The target is an MbcA/ParS/Xre antitoxin family protein from Oceanospirillales, possibly a single domain of it: MTSTNAREVPDEALVLGTAIANLRPLLDLTHAELHKIIGRDRKTIARSGIEPASPSGQLATLLIRVYRSAHVLMGDDNGVIHWLNTRNKAFGRQPKELLFTTQGLVSVVSYLDAHRGKV

The starting binder is a nanobody, numbered sequentially along its chain rather than by an antibody scheme: QVQLVESGGGLVQAEGSLRLSCLVSGDTGDAYLMGWYRQAPGKQREFVARILVSGYISYADSVRGRFTISKDNSKKTLYLQMGSLQPEDTAVYYCRLSSVGDYWGQGTQVTVSS

Backbone model:
């Protein structure tokens, strides 16, 4: 392994940064929406990545969990987007609306985890 | 918590093929990376191949075109199909999974004879 980054950014931070950047369009999120969800803007993610253990890294991994759990239940990316943008009785609103606070994001994760356990 | 168990290593002739498997257990719902790394005697561990949560795949230049990474989510298994093996591919191969934590398997030895 050779170092190609003169700024000493750890590989794991760059990899998580790339992972969340790739995930954004799969959830039909704007750059501004992603920034609001995880607390880190596009320029900073591109330059410095996201340290997995940081607050932004933990929020990013929760958002990844939303995607993966929803994908298991819905079957494909279009199903995930549809589900996020469709009013859900359990929440009284679109699940996407909950992603913008930590408590809401955790609620969506918990909902999806519970429904995966019900097979 | 998360456990990774590699298998499929062994001795193989040059130009031969092997398929490595990595069985994953535990809660991996927040994992963003699964991948393969290798370490040859006297060398540092080096990147071989990875899959990101989006499905984006990368390979080290030294293996591109010869190795194929894949996964089977129903079996919770990551694969590395290695073709056109050469003596310089001899190494211990490690499975890696990254989430909030960073997890490694015990490794499986691959030895390519000339």
């Amino acid at each position: 392994m050779t170092s190609t980054n003169a700024r000493e950014v750890p590989d794991e931070a760059l990899v998580l940064g790339t992972a969340i950047a790739n995930l954004r369009p799969l959830l039909d999120l704007t750059h501004a929406e992603l920034h609001k969800i995880i607390g880190r803007d596009r320029k900073t993610i591109a330059r410095s990545g996201i340290e997995p253990a940081s607050p932004s890294g933990q929020l990013a991994t929760l958002l990844i969990r939303v995607y993966r759990s929803a994908h298991v239940l819905m079957g494909d990316d279009n199903g995930v987007i549809h589900w996020l943008n469709t009013r859900n009785k359990a929440f009284g609103r679109q699940p996407k609306e909950l992603l913008f606070t930590t408590q809401g994001l955790v609620s969506v994760v918990s909902y999806l985890d519970a429904h995966r356990g019900k097979v | 918590q998360v456990q990774l168990v590699e298998s499929g290593g062994g001795l193989v002739q040059a130009e031969g093929s092997l398929r490595l498997s990595c069985l994953v257990s535990g809660d991996t719902g927040d994992a963003y990376l699964m991948g393969w790394y290798r370490q040859a005697p006297g060398k540092q561990r080096e990147f071989v191949a990875r899959i990101l949560v989006s499905g984006y795949i990368s390979y080290a230049d030294s293996v591109r075109g010869r190795f194929t990474i894949s996964k089977d989510n129903s079996k919770k298994t990551l694969y590395l199909q290695m073709g056109s093996l050469q003596p310089e591919d001899t190494a211990v191969y490690y499975c890696r999974l990254s989430s909030v934590g960073d997890y490694w398997g015990q490794g499986t030895q691959v030895t390519v004879s000339s």

The site is mostly helical. It offers nonpolar surface at target V15, L16, A19 and I64, bordered by acidic D11 and E12, polar N22 and T61, and basic R65 and R68. The binder meets it with all three of its CDR loops. Every structure and binding effect here is predicted by computer, not measured in a laboratory. Each trial makes one or more swaps in the incumbent, the best design so far, and is compared with it.

What is the expected binding outcome of D30M, in CDR1? Probably greatly diminished binding. Binder D30 rests against target T61, and with methionine the model finds no reliable placement for the binder. A longer, uncharged side chain may fit poorly beside the basic R65 and R68, though the old contact alone does not explain so large a loss.

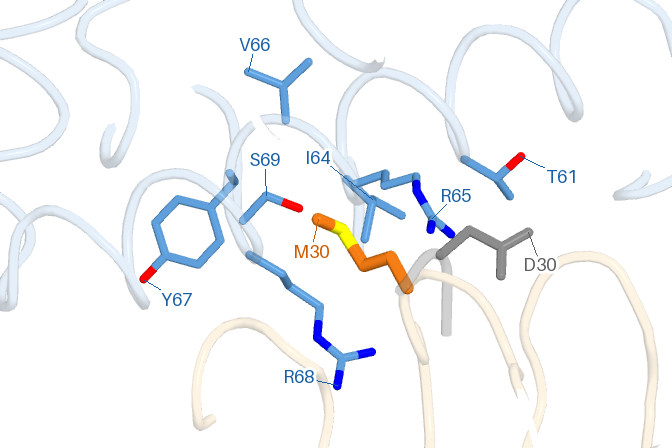
D30M overlaid on the earlier pose near target T61, R65 and R68, with the old side chain gray, the new one orange and target residues blue. Throughout, dashed lines are the polar contacts of just the one model drawn; the text goes by what most predictions agree on, which may be fewer bonds.

Is binding worse or better with Y32F in CDR1 plus S54R and Y56G in CDR2? Much worse, by prediction. Binder Y32 lies against target V15, L16, A19 and I64, while S54 meets N22 and Y56 only grazes it. The variant has no dependable docking arrangement. Removing a hydroxyl, adding a bulky charge and deleting a ring could each matter, and this trial cannot separate them.

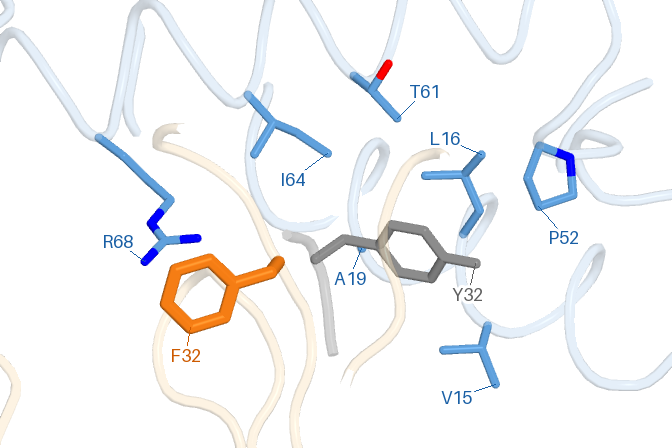
Y32F overlaid on the earlier pose, with target V15, L16, A19 and I64.

What are A31L and L33R in CDR1, together with V53I in CDR2, likely to do to binding? Likely diminish it sharply. In the incumbent, the A31 backbone hydrogen-bonds to target R68, L33 touches V15, and V53 sits against I64, Y67 and R68. The variant cannot be placed with confidence. Putting a charge against nonpolar V15 is a plausible cause, but the other two swaps add bulk and may share the blame.

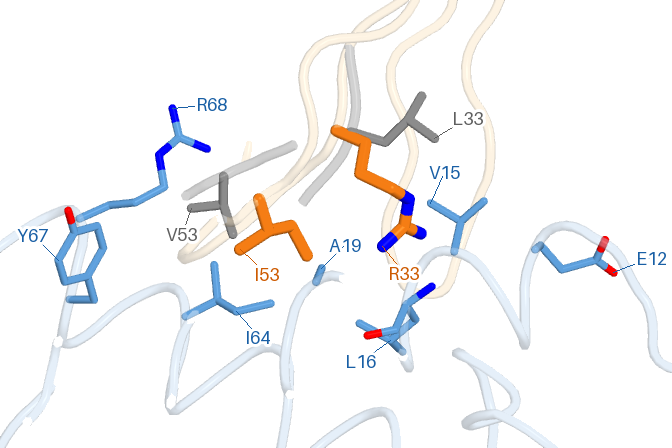
V53I and L33R overlaid on the earlier pose, with target V15, I64, Y67 and R68.

What binding outcome is expected from V100A, in CDR3? Probably far weaker binding. Binder V100 leans on target T61, and trimming it to alanine leaves the complex poorly defined. The two lost methyl groups may be needed to reach T61 or to support the loop.

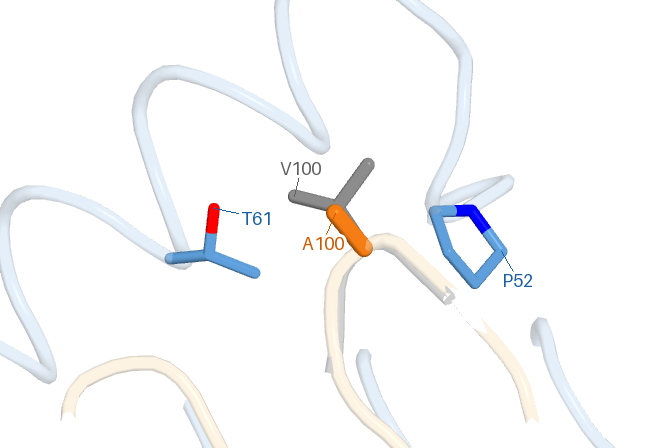
V100A overlaid on the earlier pose, with target P52 and T61.

Is predicted binding worse or better with L52M, in CDR2? Far worse. Binder L52 fits against target T18 and A19, whereas the methionine variant settles into no convincing arrangement. Both side chains are hydrophobic, which suggests that leucine's branched shape matters too.

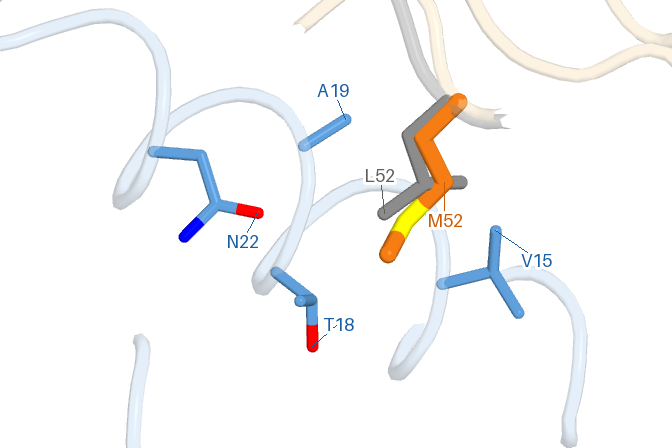
L52M overlaid on the earlier pose, with target V15, T18, A19 and N22.

What is the combination of G29K in CDR1, L52E in CDR2 and R96G in CDR3 likely to do to binding? Likely weaken it greatly, leaving no trustworthy model of the complex. Binder G29 brushes target I64, R65 and R68, so lysine would bring positive charge toward two arginines. Glutamate replaces leucine's nonpolar contact with T18 and A19, and glycine removes the R96 salt bridge to D11. Any of these could be costly.

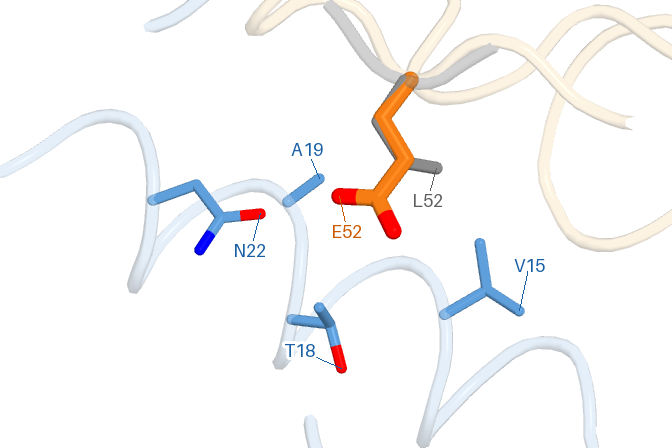
L52E overlaid on the earlier pose, with target V15, T18, A19 and N22.

What is the expected outcome of S54Q, in CDR2? Probably a steep drop in binding. Binder S54 sits against target N22, and with glutamine the binder's position becomes uncertain. Since glutamine is also polar, size is the likelier problem, a reading consistent with the earlier trial that included S54R.

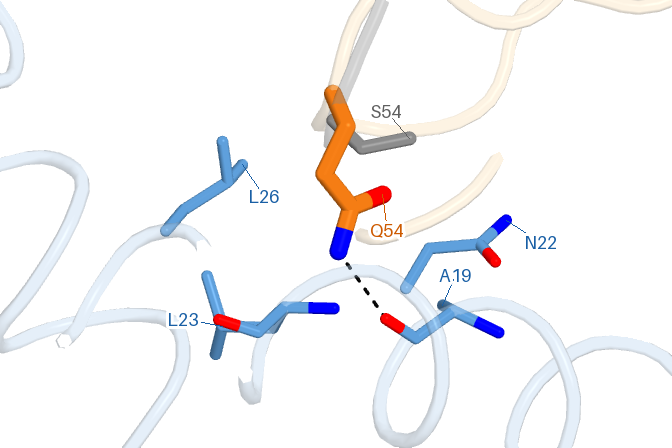
S54Q, with target A19, N22, L23 and L26.

Is binding worse or better with L33M, in CDR1? Better, the prediction says, and this variant becomes the incumbent. Methionine touches target V15 just as leucine does, but its flexible chain may let the loop settle more comfortably. The backbone hydrogen bond to target R68 moves from binder A31 to G29, and framework K71 comes close to the like-charged R68. These contacts do not clearly account for the gain.

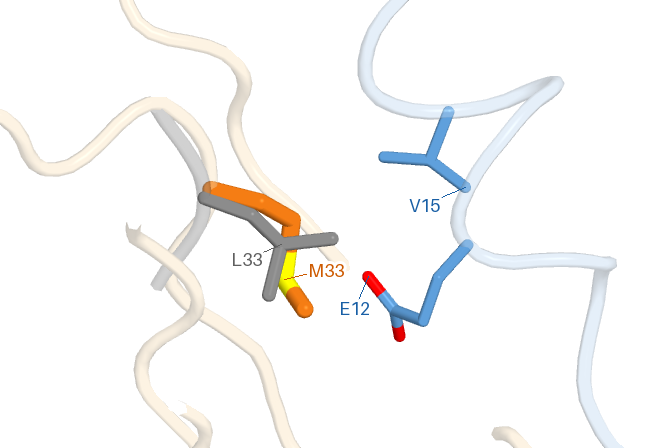
L33M, with target E12 and V15.

What's L52N, in CDR2, likely to do to binding? Likely diminish it severely. The leucine that covers target T18 and A19 gives way to a polar amide of roughly similar shape, and no reliable complex emerges. Taken with L52M, this suggests that the spot needs both leucine's shape and its nonpolar character.

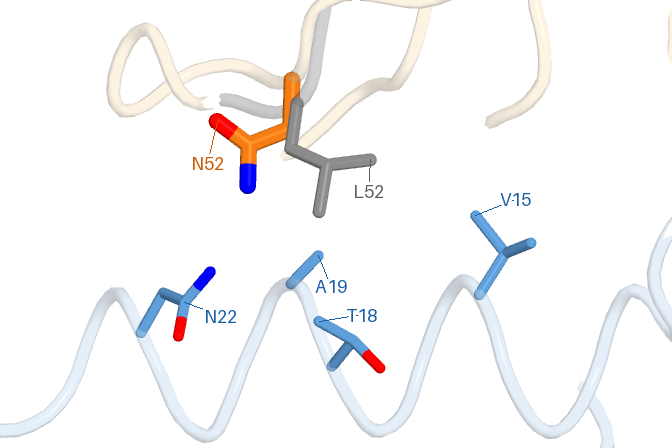
L52N overlaid on the earlier pose, with target V15, T18, A19 and N22.

What is the expected binding outcome of M33H, in CDR1? Probably much diminished binding. Methionine lies against target V15, and with histidine the model cannot seat the binder securely. A rigid, polar ring seems a poor partner for valine, while leucine and methionine both offer it a nonpolar surface.

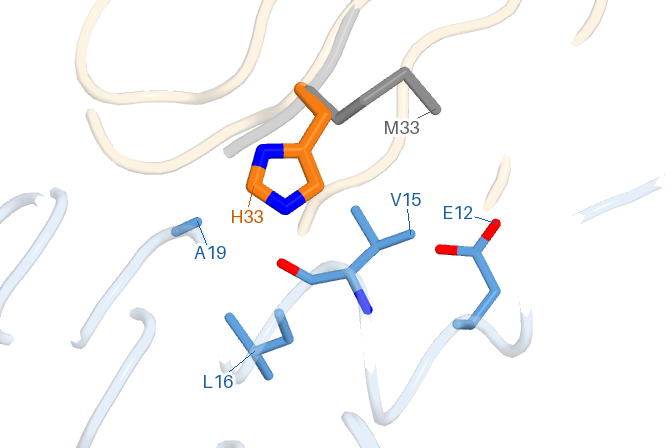
M33H overlaid on the earlier pose, with target E12, V15, L16 and A19.

Is modelled binding worse or better with G29S, in CDR1? Better, and the swap joins M33 in the incumbent. Glycine offers only a backbone hydrogen bond to target R68. Serine instead rests against R65 and hydrogen-bonds to R116. Binder D30 also gains contact with R65, while Y32 loses a contact with T61. A neutral polar side chain plausibly suits these arginines because it can accept a hydrogen bond without being repelled.

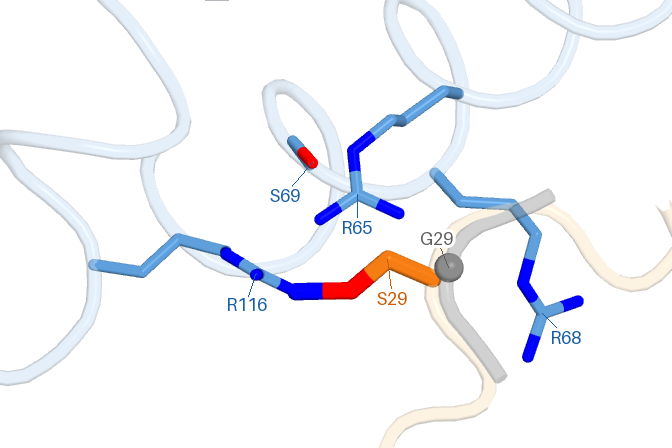
G29S, with target R65, R68, S69 and R116.

What's V100T, in CDR3, likely to do to binding? Likely little or nothing, so the incumbent stays. Threonine makes only glancing contact with target T61, where valine sits more firmly, and binder D30 slips away from R65. Threonine keeps valine's size and branching, which may be why it is tolerated when alanine is not.

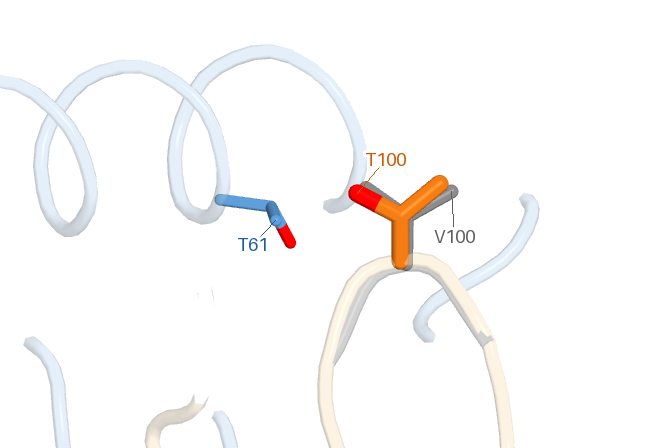
V100T, with target T61.

What binding outcome is expected from S29Q in CDR1 together with V100T and D102A in CDR3? Probably improved binding, and all three are carried forward. Glutamine trades serine's hydrogen bond to target R116 for one to S69, and lies along both R65 and R116. Binder T100 now hydrogen-bonds to target T61, while position 102 has no lasting target contact before or after.

Elsewhere in the binder, Y32 gains a hydrogen bond to target E12, V53 gains contact with I64, and A31 takes over from T28 in bonding to R68 through its backbone. D30 loses touch with T61 and R65. The new polar pairings may help, but no one swap can be credited, and V100T alone is predicted to be about neutral.

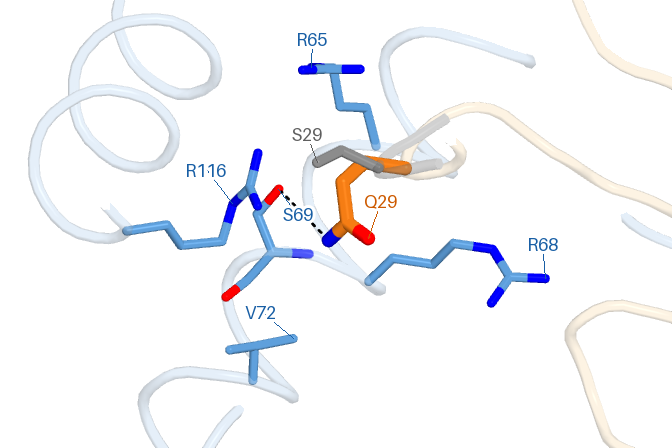
S29Q, with target R65, R68, S69, V72 and R116.

Is binding worse or better with V53Y, in CDR2? Worse, by prediction. Tyrosine keeps valine's contacts with target I64, Y67 and R68, reaches A19 and L23, and hydrogen-bonds to their backbone. Binder T28, D30 and Y32 also gain contacts, and K71 moves away from R68. These changes look helpful and so do not explain the result. The large ring may carry a cost in crowding or in burying its hydroxyl.

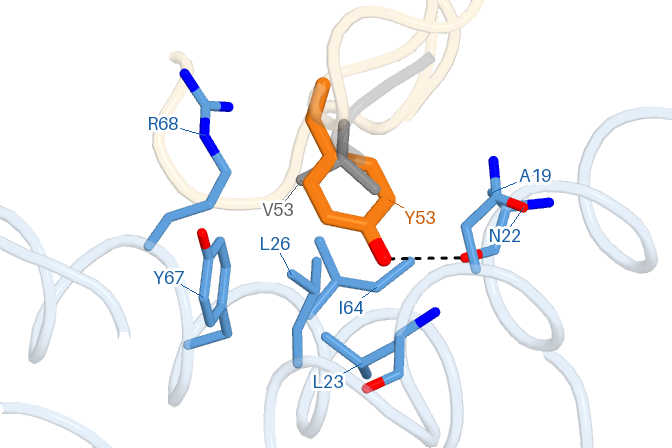
V53Y, with target A19, L23, I64, Y67 and R68.

What's S98R, in CDR3, likely to do to binding? Likely diminish it greatly. Binder S98 hydrogen-bonds to target E12, but arginine, despite its complementary charge, makes no lasting contact with the target. The binder shifts, losing the Y32 bond to E12 and the V53 contact with I64. There may be room beside E12 only for a short side chain.

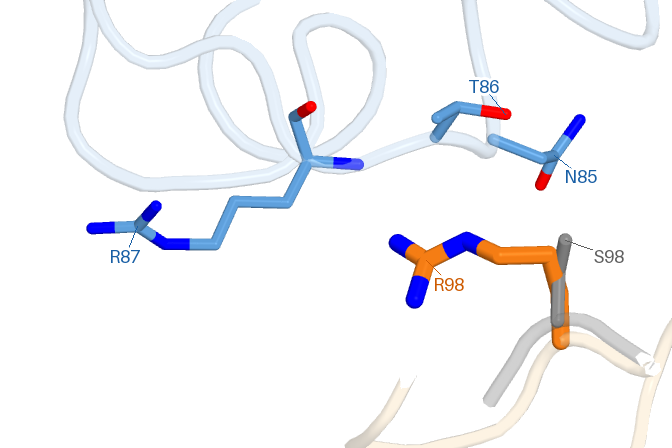
S98R, with the old binder overlaid on the new pose and target N85, T86 and R87 drawn.

What is the expected binding outcome of Q29L, in CDR1? Probably a large loss of binding. Glutamine lies along target R65 and R116 and hydrogen-bonds to S69. Leucine's side chain can make no such bond, and the variant has no well-supported placement. Since glycine is tolerated here, the trouble may be nonpolar bulk in a polar spot as well as the missing bond.

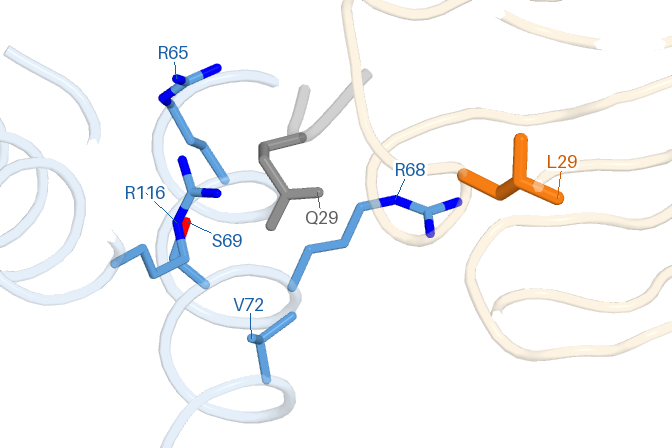
Q29L overlaid on the earlier pose, with target R65, R68, S69 and R116.

Is predicted binding worse or better with D27P in CDR1, V53I in CDR2 and S98H in CDR3? Far worse. Proline gives up the salt bridge to target R65, isoleucine keeps Y67 and R68 but loses I64, and histidine touches E12 without serine's hydrogen bond. The binder shifts and Y32 also loses its bond to E12. New hydrogen bonds from the binder's Q29 backbone to R68 and from Y37 to D11 apparently do not compensate. The loss cannot be assigned to any one swap.

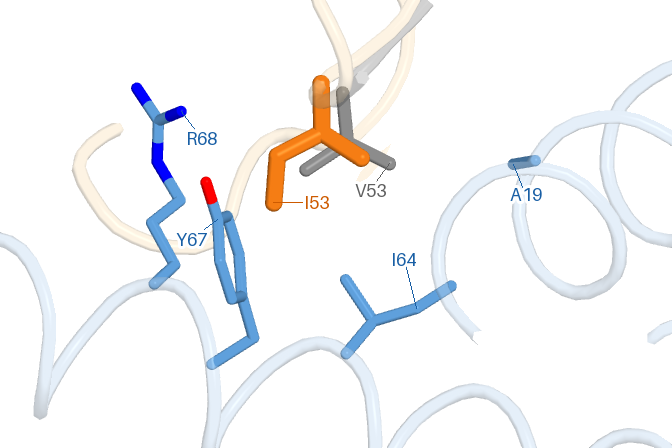
V53I, with target A19, I64, Y67 and R68.

The best design overall comes from the trial combining S29Q, V100T and D102A. It differs from the start by G29Q, L33M, V100T and D102A, and is predicted to bind far better, with a confidently modelled interface: QVQLVESGGGLVQAEGSLRLSCLVSGDTQDAYMMGWYRQAPGKQREFVARILVSGYISYADSVRGRFTISKDNSKKTLYLQMGSLQPEDTAVYYCRLSSTGAYWGQGTQVTVSS

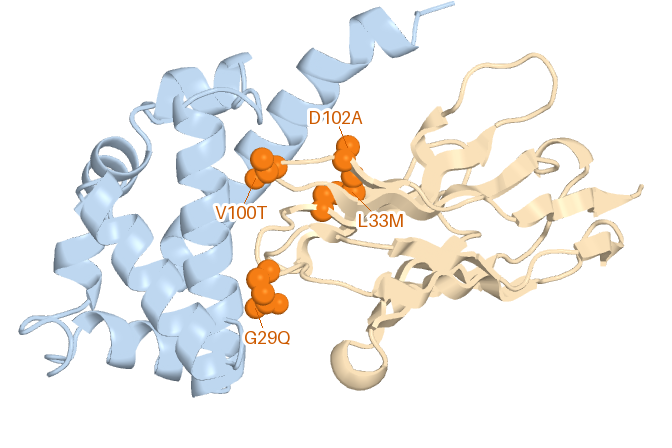
The final complex, with the target pale blue, the binder pale orange and the side chains that differ from the start as orange spheres.

The predictions favor a closely fitted nonpolar center. Binder Y32 covers target V15, L16 and I64, methionine at 33 and the R50 side chain meet V15, leucine at 52 fits T18 and A19, and compact valine at 53 sits against I64, Y67 and R68.

Around that center, they favor well-placed polar groups. On the basic side, binder D27 pairs with target R65, the A31 backbone bonds to R68, and position 29 does well with a neutral hydrogen-bonding residue, serine or glutamine. On the acidic side, target E12 takes a salt bridge from R96 and hydrogen bonds from Y32 and S98. Position 100 suits a small branched residue, valine or threonine, beside T61, and position 54 suits serine beside N22.

They disfavor larger side chains at 53, 54 and 98, methionine at 30, histidine at 33, leucine at 29, alanine at 100, and every replacement tried for L52. At this site, fit appears to matter more than simply adding contacts or opposite charges.